Mutating a nanobody against alanine racemase

The target is alanine racemase from an unclassified Deinococcus, possibly a single domain of it.

Target sequence: APAHLRAHVPLTPVMTVQASVTHLHTVPAGETVSYGGLWRATRDTPVATVGIGYADGYPRNATGRAEVLVAGQRRPVLGRICMDQLMIDVTGLNVQPGDPVTLWTQRELTVTDVAAWGGTVEYEVLTGVGDRVERQMGETP

Starting nanobody, numbered sequentially like the target: EVQLVESGGGLVQAGGSLRLSCVASGITISNHTMAWYRQPPGNERDWVATIRRKLFFYADSVKGRFTVSRDNAKNTLYLQMNSLEPEDTATYYCWDLEYKIWGQGTLVTVSS

Every structure and binding verdict here comes from computation rather than experiment.

The first round tries Y58W in the binder's CDR2, and this variant is predicted to lose affinity. Neither the starting design nor the variant has a reliable pose, so no contacts explain why one aromatic ring fares worse than another.

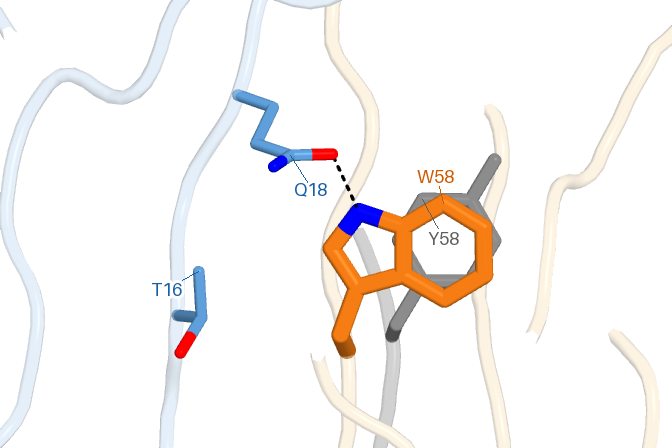
Y58W near target Thr16 and Gln18, with the old side chain gray, the new one orange and target residues blue. In every panel, a dashed line is a polar contact in that particular model; a bond that most other predictions lack is treated as absent in the text.

The next round tries R52W, also in CDR2. In a word, the prediction is worse. A flexible cation becomes a bulky ring, but with the pose still uncertain, the cause is unknown.

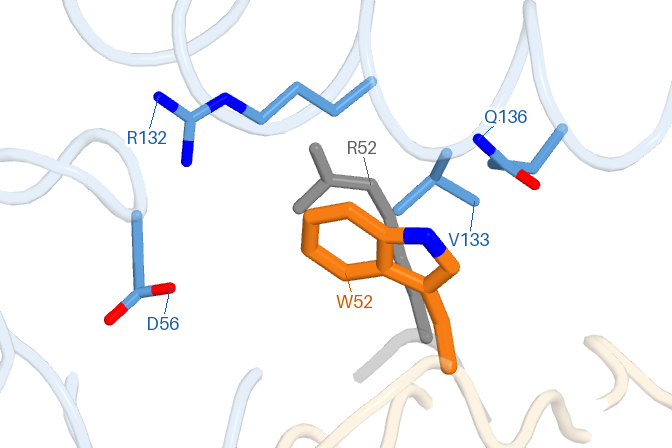
R52W with target Asp56, Arg132, Val133 and Gln136.

Now R52K and Y58T in CDR2 are combined with L97E in CDR3. The modelled complex seems far more tightly bound, and a credible pose appears. The binder's Lys52 grazes target Val129, Gly130, Asp131 and Val133. Its Thr58 forms a backbone-to-backbone hydrogen bond with target Thr16, in a strand, and its Glu97 hydrogen-bonds to target Gln136, which leucine's side chain could not do. No single mutation can be credited, and all three carry forward in the new incumbent.

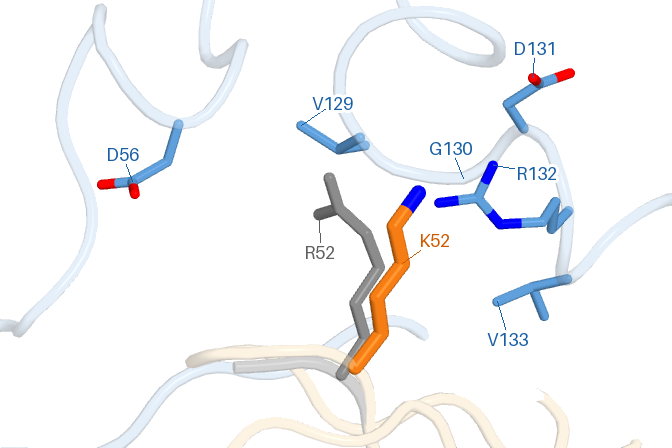
R52K with target Asp56 and Val129 through Val133.

The following round pairs T58Y with E97Y, and the predicted result is a setback. The pose becomes uncertain, leaving no support for the bonds to target Thr16 and Gln136. Either ring may be too bulky, and the binder's Lys52 does not hold the pose in their company.

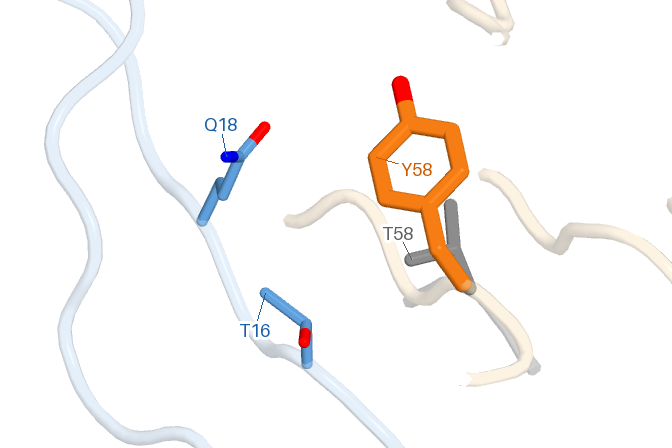
T58Y with target Thr16 and Gln18.

Next come A35E in CDR1 and L55I and F56Y in CDR2. Together they appear to disfavor binding strongly, with no dependable pose predicted. In the incumbent, Ala35 just reaches target Gln136, Leu55 rests against target Ala19, Ile52 and Val129, and Phe56 lies on target Gln18 and Ala19 while bonding to the Gln18 backbone. The added charge, shifted branch or extra hydroxyl could each be responsible.

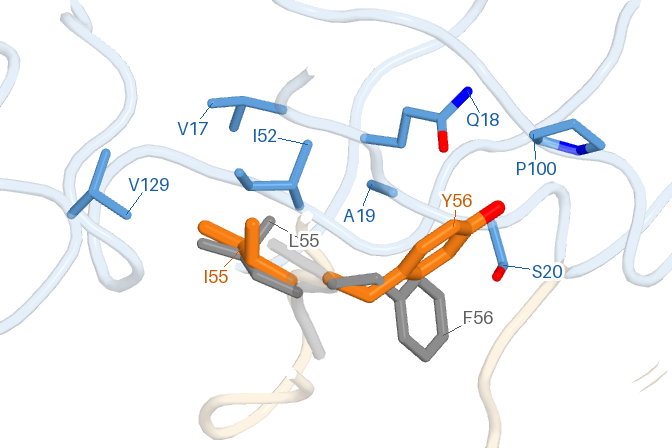
F56Y and L55I with target Val17, Gln18, Ala19, Ile52 and Val129.

The variant carrying L55G and F57H is predicted to lose a great deal of affinity, along with its defined pose. The incumbent's Phe57 covers target Met15, Val17, Val129, Gly130 and Val133, a nonpolar patch adjoining the one under Leu55. Removing one side chain and making the other polar probably leaves this surface poorly covered.

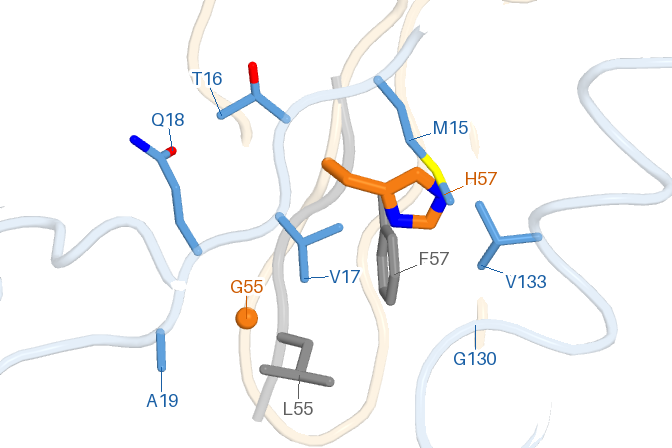
F57H and L55G, laid onto the incumbent's pose, with target Met15 through Ala19, Gly130 and Val133.

Another round combines R53L in CDR2 with E97I. The short version of the prediction is much worse, with no trustworthy pose. The incumbent's Arg53 lightly touches target Asp56, and its Glu97 bonds to target Gln136. Hydrocarbon side chains can supply neither charge attraction nor hydrogen bonds, though which loss matters more is unresolved.

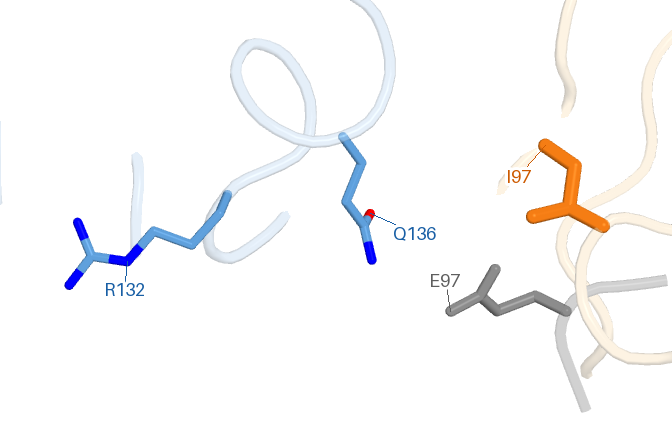
E97I with target Arg132 and Gln136.

With K52I, the modelled complex seems far more loosely bound and has no settled pose. The binder's Lys52 only brushes target Val129 through Asp131 and Val133, yet this lone mutation shows that it matters. A slender chain ending in an amine may suit the backbone carbonyls and acidic side chain there better than a branched hydrocarbon does.

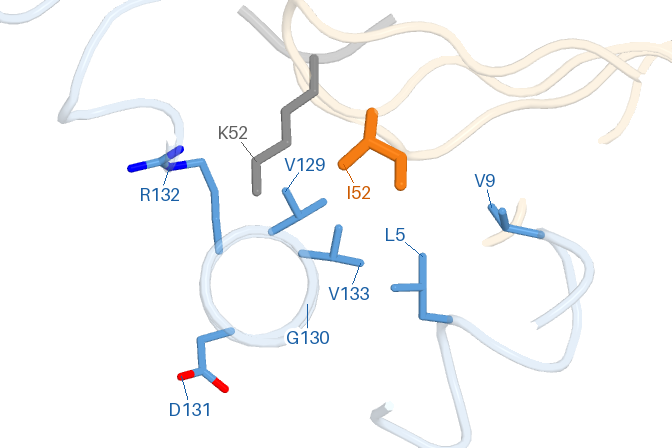
K52I with target Val129 through Val133.

The next round brings K54F and L55D in CDR2 and W95F in CDR3. The forecast is a large setback, and the pose is uncertain. The incumbent's Lys54 forms a salt bridge with target Asp56 and hydrogen-bonds to the backbone of target Gly51 and Asp84, which phenylalanine cannot imitate. Aspartate would bring charge to the nonpolar site of binder Leu55, while shrinking binder Trp95 could weaken its packing on target Pro141.

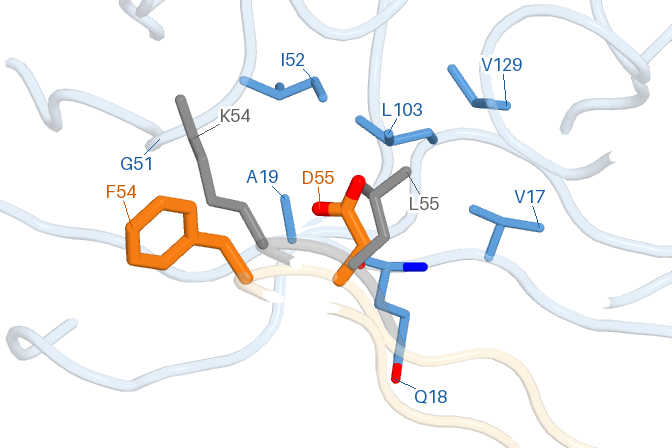
K54F and L55D, laid onto the incumbent's pose, with target Ala19, Gly51, Ile52 and Val129.

Taken on its own, F57R is predicted to disfavor binding strongly, and no reliable pose remains. This isolates the binder's Phe57. Burying arginine's charge against the target's methionine and valines is likely costly, whereas a nonpolar ring suits them.

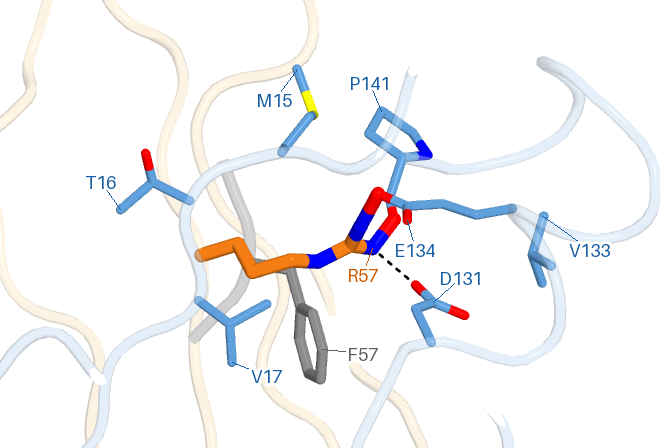
F57R with target Met15, Val17, Asp131 and Val133.

The T58S variant is expected to keep about the same affinity. Serine preserves the backbone bond with target Thr16, suggesting that threonine's methyl group is dispensable. Elsewhere, binder Asp60 gains a salt bridge with target Arg107, while binder Lys63 loses one with target Glu108. The incumbent keeps Thr58.

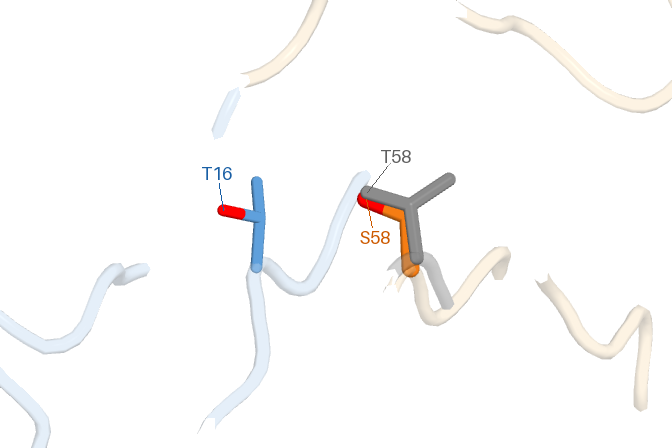
T58S with target Thr16.

For A35Q, L55E and F56V together, the computed verdict is much worse, with no convincing pose. Glutamate seems ill suited to the nonpolar site of binder Leu55. However, glutamine could also crowd target Gln136, and valine offers target Gln18 and Ala19 less surface than the old ring.

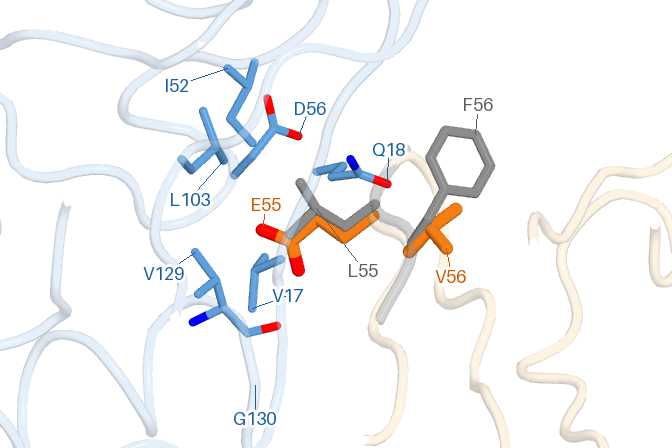
L55E and F56V, laid onto the incumbent's pose, with target Val17, Gln18, Ile52 and Val129.

With F56N and A59L, both in CDR2, the predicted complex seems far more tightly bound. The binder's Asn56 gives up the ring's packing but retains the backbone bond to target Gln18. Its Leu59 packs against target Val14, which alanine scarcely reached. Nearby, binder Asp60 gains packing on target Met15 and hydrogen bonds to target Thr16 and the Gln106 backbone.

In exchange, binder Lys54 stops packing on target Asp56, binder Leu55 leaves target Val129, and binder Lys63 loses its bridge to target Glu108. The gains may outweigh these losses by anchoring the loop near target Val14. Both mutations join the incumbent, sharing the credit.

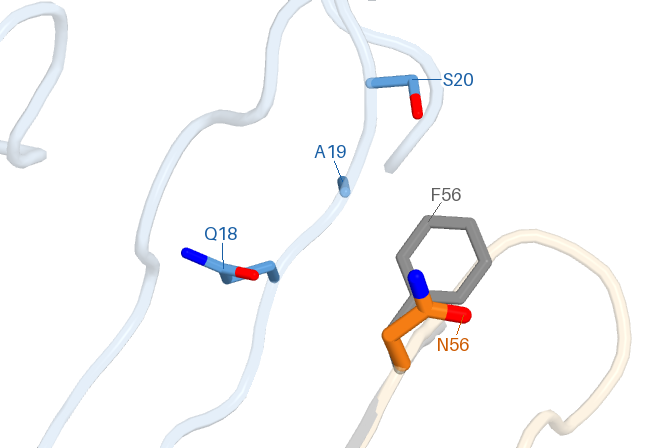
F56N with target Gln18, Ala19 and Ser20.

The following round tries T33I in CDR1, a predicted improvement. Threonine only skimmed target Gln136, whereas isoleucine packs on target Arg132, plausibly along the hydrocarbon part of its side chain. Binder Lys52 also gains packing on target Val133, although binder Lys54 loses its salt bridge with target Asp56. Ile33 is carried forward.

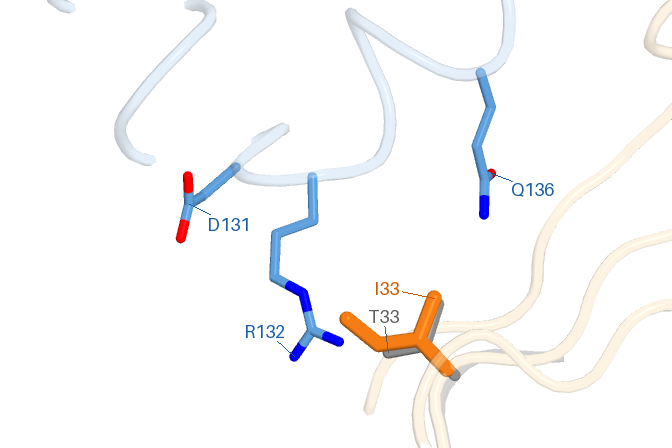
T33I with target Asp131, Arg132 and Gln136.

Next, K54R is paired with the reversion N56F. Together they are predicted to disfavor binding. The incumbent's Lys54 by now only grazes target Gln18 and Ala19, while Arg54 bridges to target Asp56, packs on target Gly51 and Asp84, and bonds to the Asp84 backbone. Binder Phe56 regains its packing, and binder Asp60 and Lys63 bond to target Thr105. Yet binder Leu59 loses its hold on target Val14. That loss may matter, but the contacts do not clearly explain the decline.

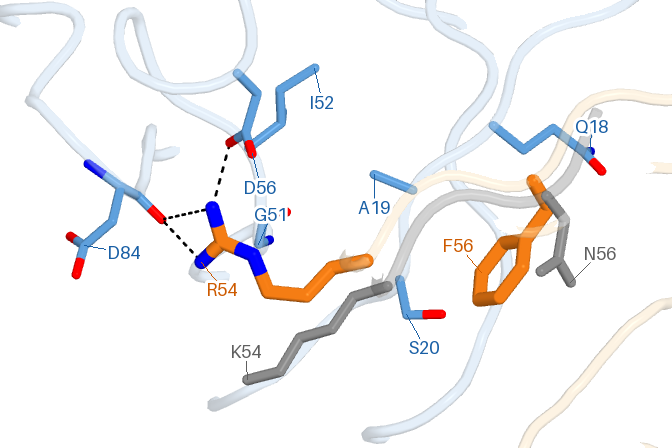
K54R and N56F with target Gln18, Ala19, Gly51, Asp56 and Asp84.

The best design overall carries T33I, R52K, F56N, Y58T, A59L and L97E. It is predicted to bind far better than the start, with a confidently modelled interface.

Final sequence: EVQLVESGGGLVQAGGSLRLSCVASGITISNHIMAWYRQPPGNERDWVATIKRKLNFTLDSVKGRFTVSRDNAKNTLYLQMNSLEPEDTATYYCWDEEYKIWGQGTLVTVSS

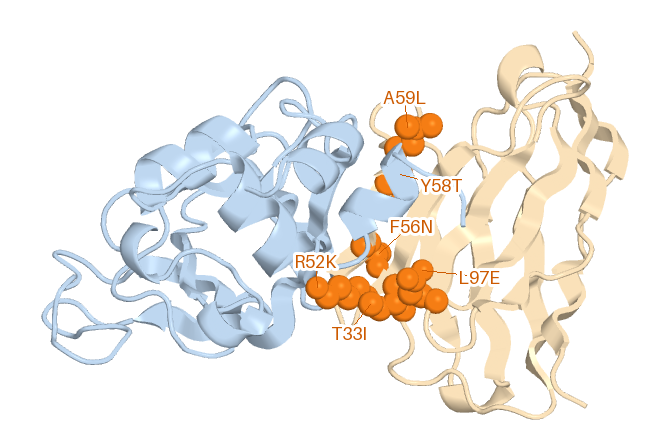
The final complex, with the target pale blue, the binder pale orange and side chains that differ from the start as orange spheres.

The predictions favor a binder whose CDR2 runs along target Val14 through Gln18, with backbone bonds from binder Asn56, Thr58 and Asp60. Small threonine or serine suits position 58. Nonpolar side chains cover the neighboring surface: binder Phe57 on target Met15, Val17 and the Val129 to Val133 region, Leu55 on target Ala19 and Ile52, and Leu59 on target Val14.

Around that core, they favor binder Lys52 bonding to the target's Val129 and Asp131 backbone, Arg53 pairing with target Asp56, Glu97 bonding to target Gln136, and Ile33 packing on target Arg132. The binder's aromatic Tyr37, Trp95 and Trp102 cover target Pro141, though none was tested alone.

The clearest things to avoid are arginine at binder position 57 and isoleucine at 52. Charge at 55, large rings at 58 and loss of Glu97 also look unfavorable, on less direct evidence. Extra contacts alone do not guarantee better predicted binding.